# A helical minibinder against a TetR family regulator

## The starting design

The starting design was a 67-residue minibinder that laid two helices against its target, a TetR family transcriptional regulator from Roseobacteraceae. None of the binders described here was made or assayed; all structures and binding effects are predictions.

Target sequence: MARGLARDHAEKRDAIRKGAAEYFAKKGFDRASMSGAAKACGVSKALLYHYYDSKESMLSDILKTHYDHVVEQAEQAAPDGLRALMAALLEAFEHSDAEHKLQLETLHTLPDDLQQPVLSHQRTLVRLMSGALQQQRPDLTGDRLRAATMTVFGIINWVYQWHRPGKGLSRAEFAELAADFAEGGLERL

Starting binder: SDEERIKRLLPAMEYLIKVIESRDDDDDDDYFIAVMQLHQVLFILRQLAERVGDTETLKLVEKNAFL

The binder's helix 1 made largely polar contacts: Glu4 paired with target Arg31, Arg5 and Arg8 paired with target Glu105, and Tyr15 rested against target His108. Helix 2 began with Asp29 and Asp30, paired with target Arg127 and Arg123. Its Phe32, Ile33, Val35 and Met36 covered a patch including target Val126, Met150 and Phe153. Further along, the binder's Gln37 and Gln40 formed hydrogen bonds beside target Leu104, and its Phe43 met target Trp158 and Gln161.

Each round added mutations to the running best and was compared with it. All mutations were in the binder.

## Helix 1 opposite target Glu105

In round 1, R8N/D27Y appeared to weaken predicted binding. The binder's Arg8 had formed a salt bridge with target Glu105, which the shorter, neutral asparagine only grazed. Loop position 27 stayed marginal as either residue, while the binder's Asp29 lost its bridge to target Arg127 and met Val126 instead. The lost charge pairs may explain the decline, and the starting design was kept.

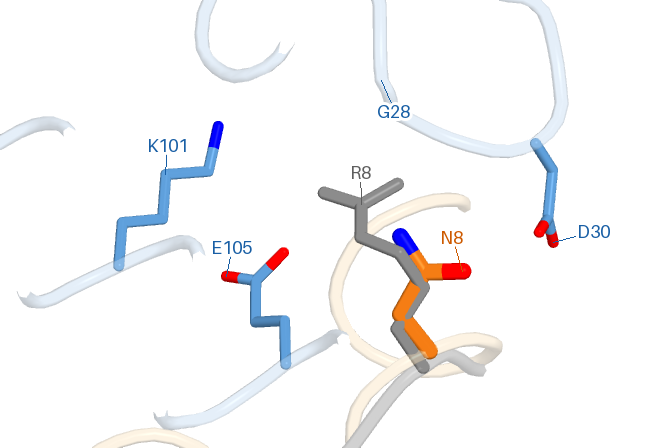
R8N near target Asp30, Lys101 and Glu105, with the old side chain in gray, the new one in orange and target residues in blue. Each close-up shows one of several predicted models, with close polar atoms joined by dashes; the text goes by what most predictions agree on, which may be fewer bonds.

Round 2 examined R8H/Y15S, and predicted affinity fell far below that of the running best. Histidine also failed to keep the bridge to target Glu105. Ser15 still touched target His108 but lacked the tyrosine's hydrogen bond to Gln115. New contacts from the binder's Ala12, Leu16 and Gln37 apparently did not compensate, and both mutations were dropped.

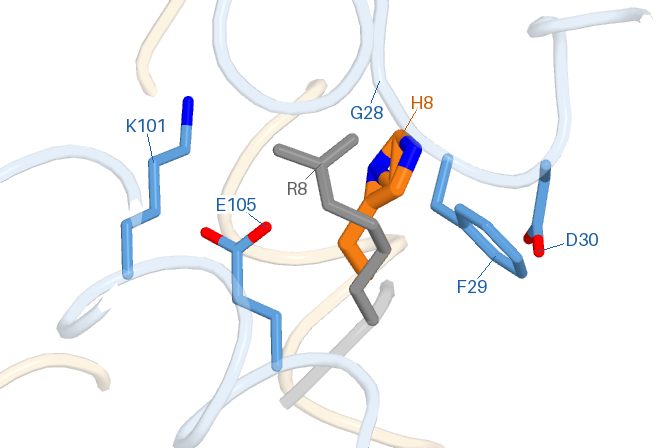
R8H beside target Phe29, Asp30, Lys101 and Glu105.

## The nonpolar face of helix 2

Under L9R/F32H/V41I, in round 3, predicted affinity moved sharply downward. The binder's Leu9 had lain against target Glu105, Phe32 against Arg146 and Met150, and Val41 against Leu104. The variant could not be placed reliably, so its contacts were unknown, and it was discarded. A more polar ring beside target Met150 was one plausible cost among the three changes.

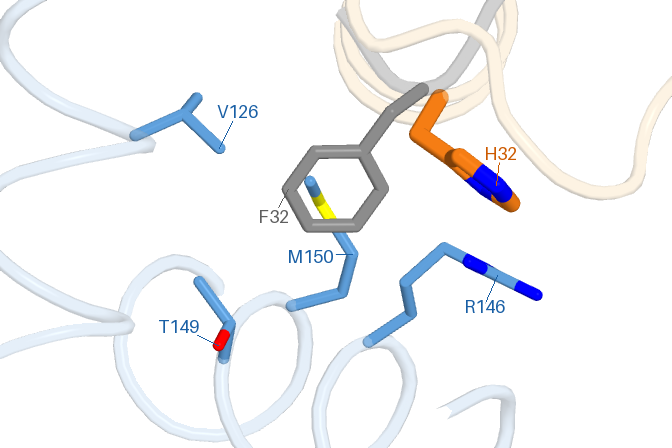
F32H among target Val126, Arg146, Thr149 and Met150.

In the I33V/I44L variant of round 4, the binder's modelled hold was much weaker. Valine, one carbon smaller than isoleucine, retained target Gln122 and Arg123 but no longer reached Val126. Leu44 only brushed target Gln161, where Ile44 had been seated, and the binder's Gln37 and Val41 both lost contact with Leu104. These conservative mutations seem to have loosened the helix, and neither was retained.

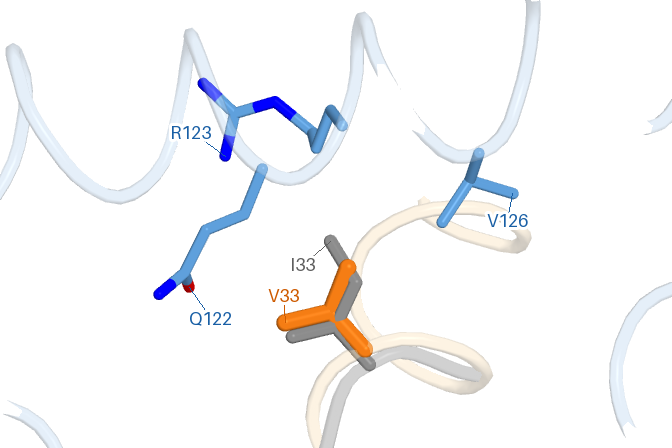
I33V facing target Gln122, Arg123 and Val126.

## Helix 1 along target Lys101 to His108

Carrying A12N/Y31N, the round 5 design was probably a weaker binder than the running best, according to the prediction. Ala12 had scarcely touched the target, whereas Asn12 made hydrogen bonds with target His108 and the Leu104 backbone. Asn31 bonded to target Arg146, where the tyrosine had made no lasting contact. These gains did not explain the result, although the binder's Val41 lost target Leu104, and polar groups must shed water to form such bonds. The variant was set aside.

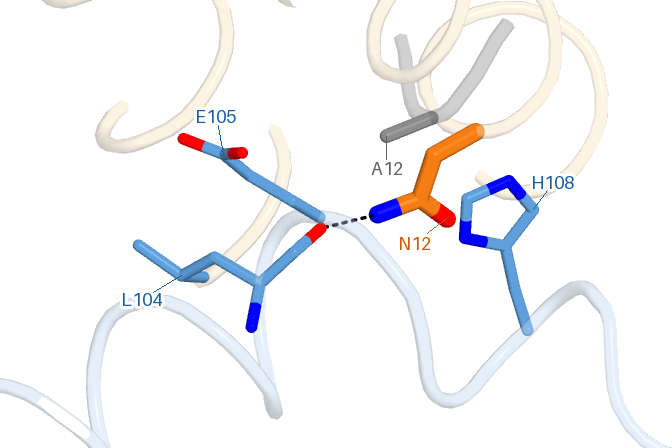
A12N next to target Leu104, Glu105 and His108.

For R5H/Y15H/V41A, in round 6, the net effect on predicted binding was roughly nil. His5 replaced the salt bridge to target Glu105 with a hydrogen bond and removed a positive charge from beside Lys101. His15 kept contact with target His108 but lost the bond to Gln115. Ala41 largely withdrew from target Leu104, which the binder's Leu9 now reached, and Gln40 lost its contacts with target His100 and Leu104. Gains and losses may have cancelled, and the starting design remained the running best.

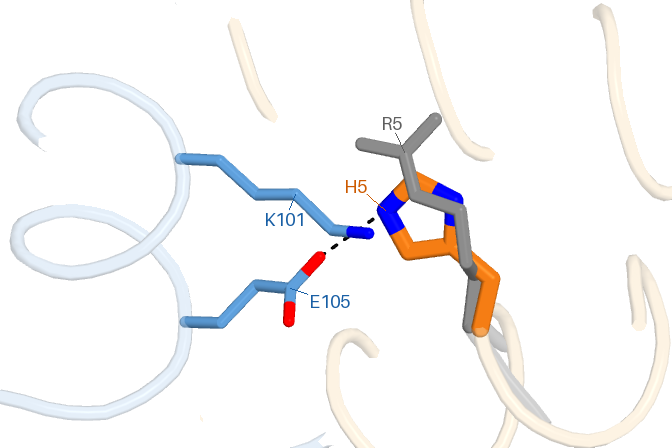
R5H with target Lys101 and Glu105.

## Helix 2 around target His100, Leu104 and Gln161

Round 7 introduced Q40K/F43R, which seemed to damage predicted binding severely. The binder's Gln40 had bonded to target His100 while touching Leu104 and Asn157, and Phe43 had lain against Trp158 and Gln161. No trustworthy arrangement emerged for the variant, which was dropped. Two long, positive side chains may have been difficult to bury against this mostly uncharged surface.

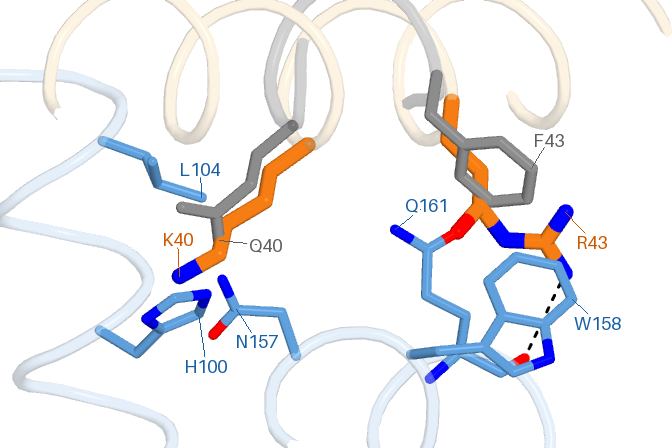
Q40K and F43R with target His100, Leu104, Asn157, Trp158 and Gln161.

Round 8 considered F32Q/Q40L, and computed affinity was lowered relative to the running best. Gln32 still met target Arg146 and Met150, though an amide is presumably a poorer partner for methionine than an aromatic ring. Leu40 could not hydrogen-bond to target His100 and kept only the Asn157 contact. Either exchange of polarity could have been responsible, and neither was kept.

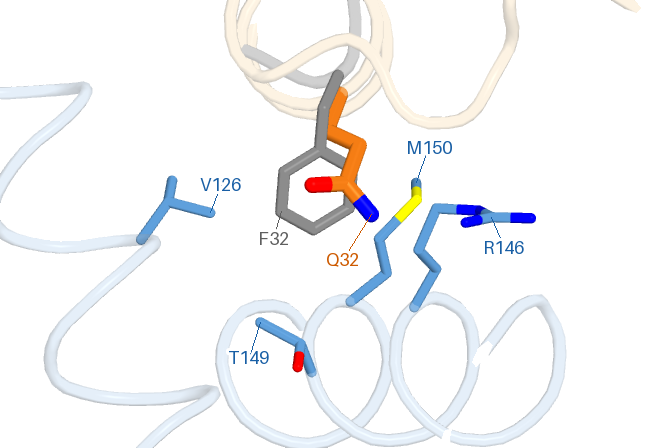
F32Q against target Val126, Arg146, Thr149 and Met150.

Under E4D/P11G/Q40E, in round 9, predicted affinity moved upward. Asp4 preserved the salt bridge to target Arg31, and Gly11, like the proline, barely reached His108. Glu40 kept the hydrogen bond to target His100 and the contact with Leu104, and exchanged the Asn157 contact for a bond to Gln161. A carboxylate accepting bonds from both partners was a plausible source of the gain, though removing a proline from within helix 1 may also have helped. All three mutations entered the running best.

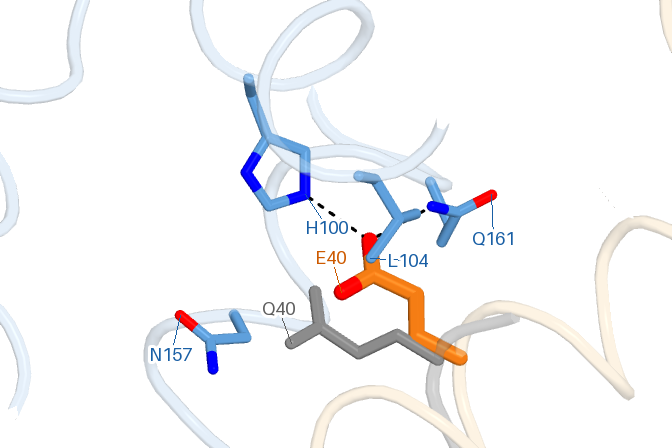
Q40E among target His100, Leu104, Asn157 and Gln161.

In the Q37E/E40H variant of round 10, the predicted grip on the target was far weaker. His40 lay against target His100, Leu104 and Asn157 but made none of the glutamate's hydrogen bonds. Glu37 bonded to target Gln103 and Gln122, yet gave up the glutamine's contact with Leu104. The lost bonds, or a charge placed near that leucine, may have been costly, and the round 9 design stood.

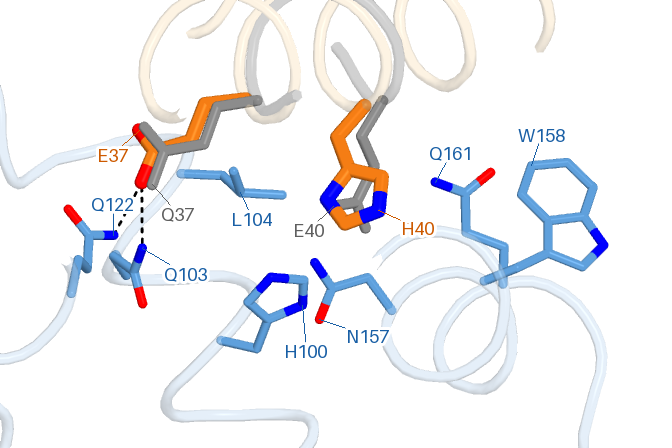
Q37E and E40H with target His100, Gln103, Leu104, Gln122, Asn157 and Gln161.

With Y15M/Q37N, the round 11 design was expected to bind less tightly than the running best. Met15 retained target His108, and Asn37 retained both the bond to Gln103 and the contact with Leu104. The binder's Val35 lost target Met150, while helix 1 gained contacts. This pattern offered no clear explanation, and the mutations were abandoned.

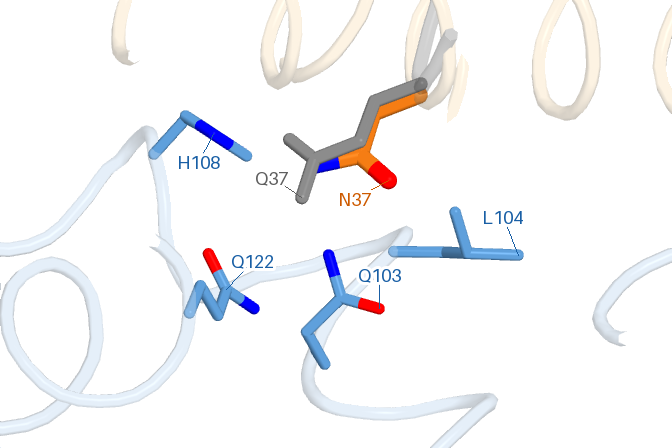
Q37N near target Gln103, Leu104, His108 and Gln122.

For R8N/A12Y/E40H, in round 12, the change in predicted binding was steeply downward. In the running best, Arg8 bridged target Asp30 and Glu105, Ala12 bonded through its backbone to His108, and Glu40 engaged His100 and Gln161. The variant had no dependable position on the target and was discarded. It removed both charged side chains and may also have crowded position 12.

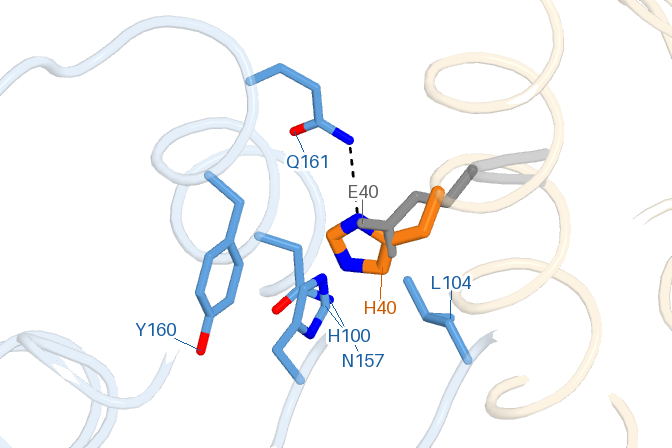
E40H beside target His100, Leu104, Asn157 and Gln161.

## The connecting loop and the flanks of the interface

In round 13, L16Y/D29P appeared to strengthen predicted binding. Leu16 had made no persistent contact, whereas Tyr16 hydrogen-bonded to the backbone of target Leu104. Pro29 gave up the salt bridge to target Arg127 and rested against Arg123. The binder's Phe32 also reached target Val126, and its Asp26 reached Arg146. Proline is often well accommodated at the start of a helix and may have steadied helix 2. Both mutations were carried forward, their separate contributions unknown.

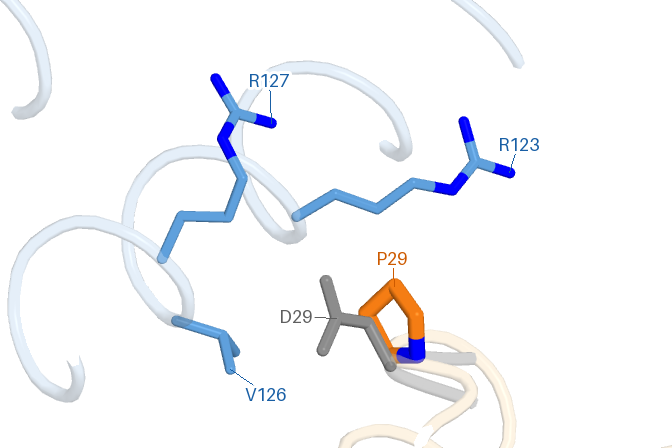
D29P facing target Arg123, Val126 and Arg127.

Round 14 examined R5E/D26K, and computed affinity rose above that of the running best. Arg5 had paired with target Glu105 while lying near the positive Lys101. Glu5 reversed this, pairing with Lys101 while lying near the negative Glu105. The binder's Arg8 lost both its bridge to Glu105 and its proximity to Lys101. Lys26, like the aspartate, touched target Arg146. With attractions and repulsions both exchanged, the contacts did not fully account for the gain. This variant became the running best.

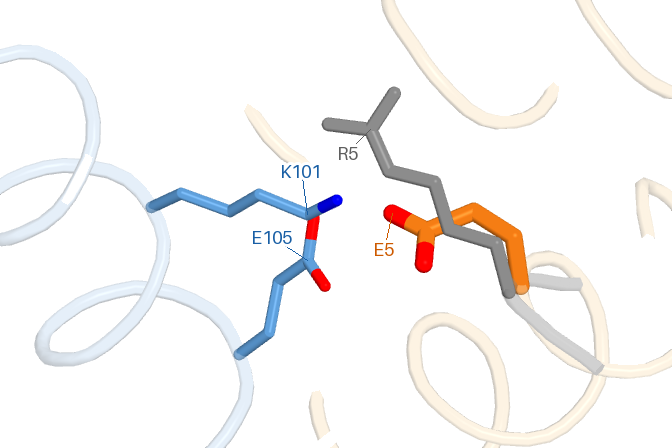
R5E with target Lys101 and Glu105.

Under K7R/I44K/F66G, in round 15, predicted affinity hardly moved. Position 7 had made no stable contact, and Arg7 came near the like-charged target Arg31. Lys44 lay against target Leu104, which Ile44 had only skimmed, while the binder's Phe43 lost target Gln161. Position 66 made no lasting contact as either residue. These changes were probably peripheral or offsetting, and none was adopted.

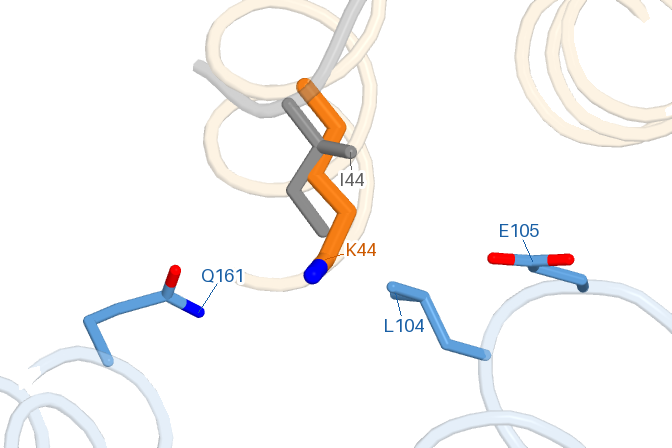
I44K near target Leu104, Glu105 and Gln161.

## The assembled interface

The best design overall was that of round 14, carrying E4D/R5E/P11G/L16Y/D26K/D29P/Q40E. Its interface was modelled with confidence, and it was predicted to bind far better than the starting design.

Final binder: SDEDEIKRLLGAMEYYIKVIESRDDKDDPDYFIAVMQLHEVLFILRQLAERVGDTETLKLVEKNAFL

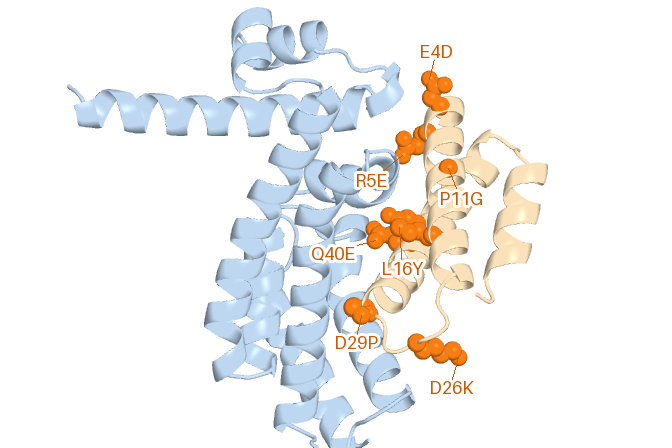
The whole final complex, with the target in pale blue, the binder in pale orange and side chains that differ from the start as orange spheres.

## What the target asks of a binder

Because mutations were always combined, preferences at single positions remain inferences. The predictions favored a nonpolar core on helix 2, with Phe32, Ile33, Val35 and Met36 covering the patch around target Val126, Met150 and Phe153, and Phe43 against Trp158. Between these, they favored Gln37 bonding to target Gln103 and an acceptor, Glu40, engaging target His100 and Gln161. Pro29 and Asp30 suited the start of that helix, opposite target Arg123.

On helix 1, they favored Asp4 against target Arg31, Glu5 against target Lys101 and Arg8 against target Asp30, along with a small residue at 12 and a tyrosine at 16 that reached the target backbone. Binder positions 7, 44 and 66 appeared more permissive.

The predictions argued against polar residues at binder position 32, a smaller one at 33, arginine at 43, replacement of Arg8 or Gln37, and lysine, leucine or histidine at 40. Added hydrogen bonds did not by themselves ensure better predicted binding, and every variant that improved left the nonpolar core residues in place.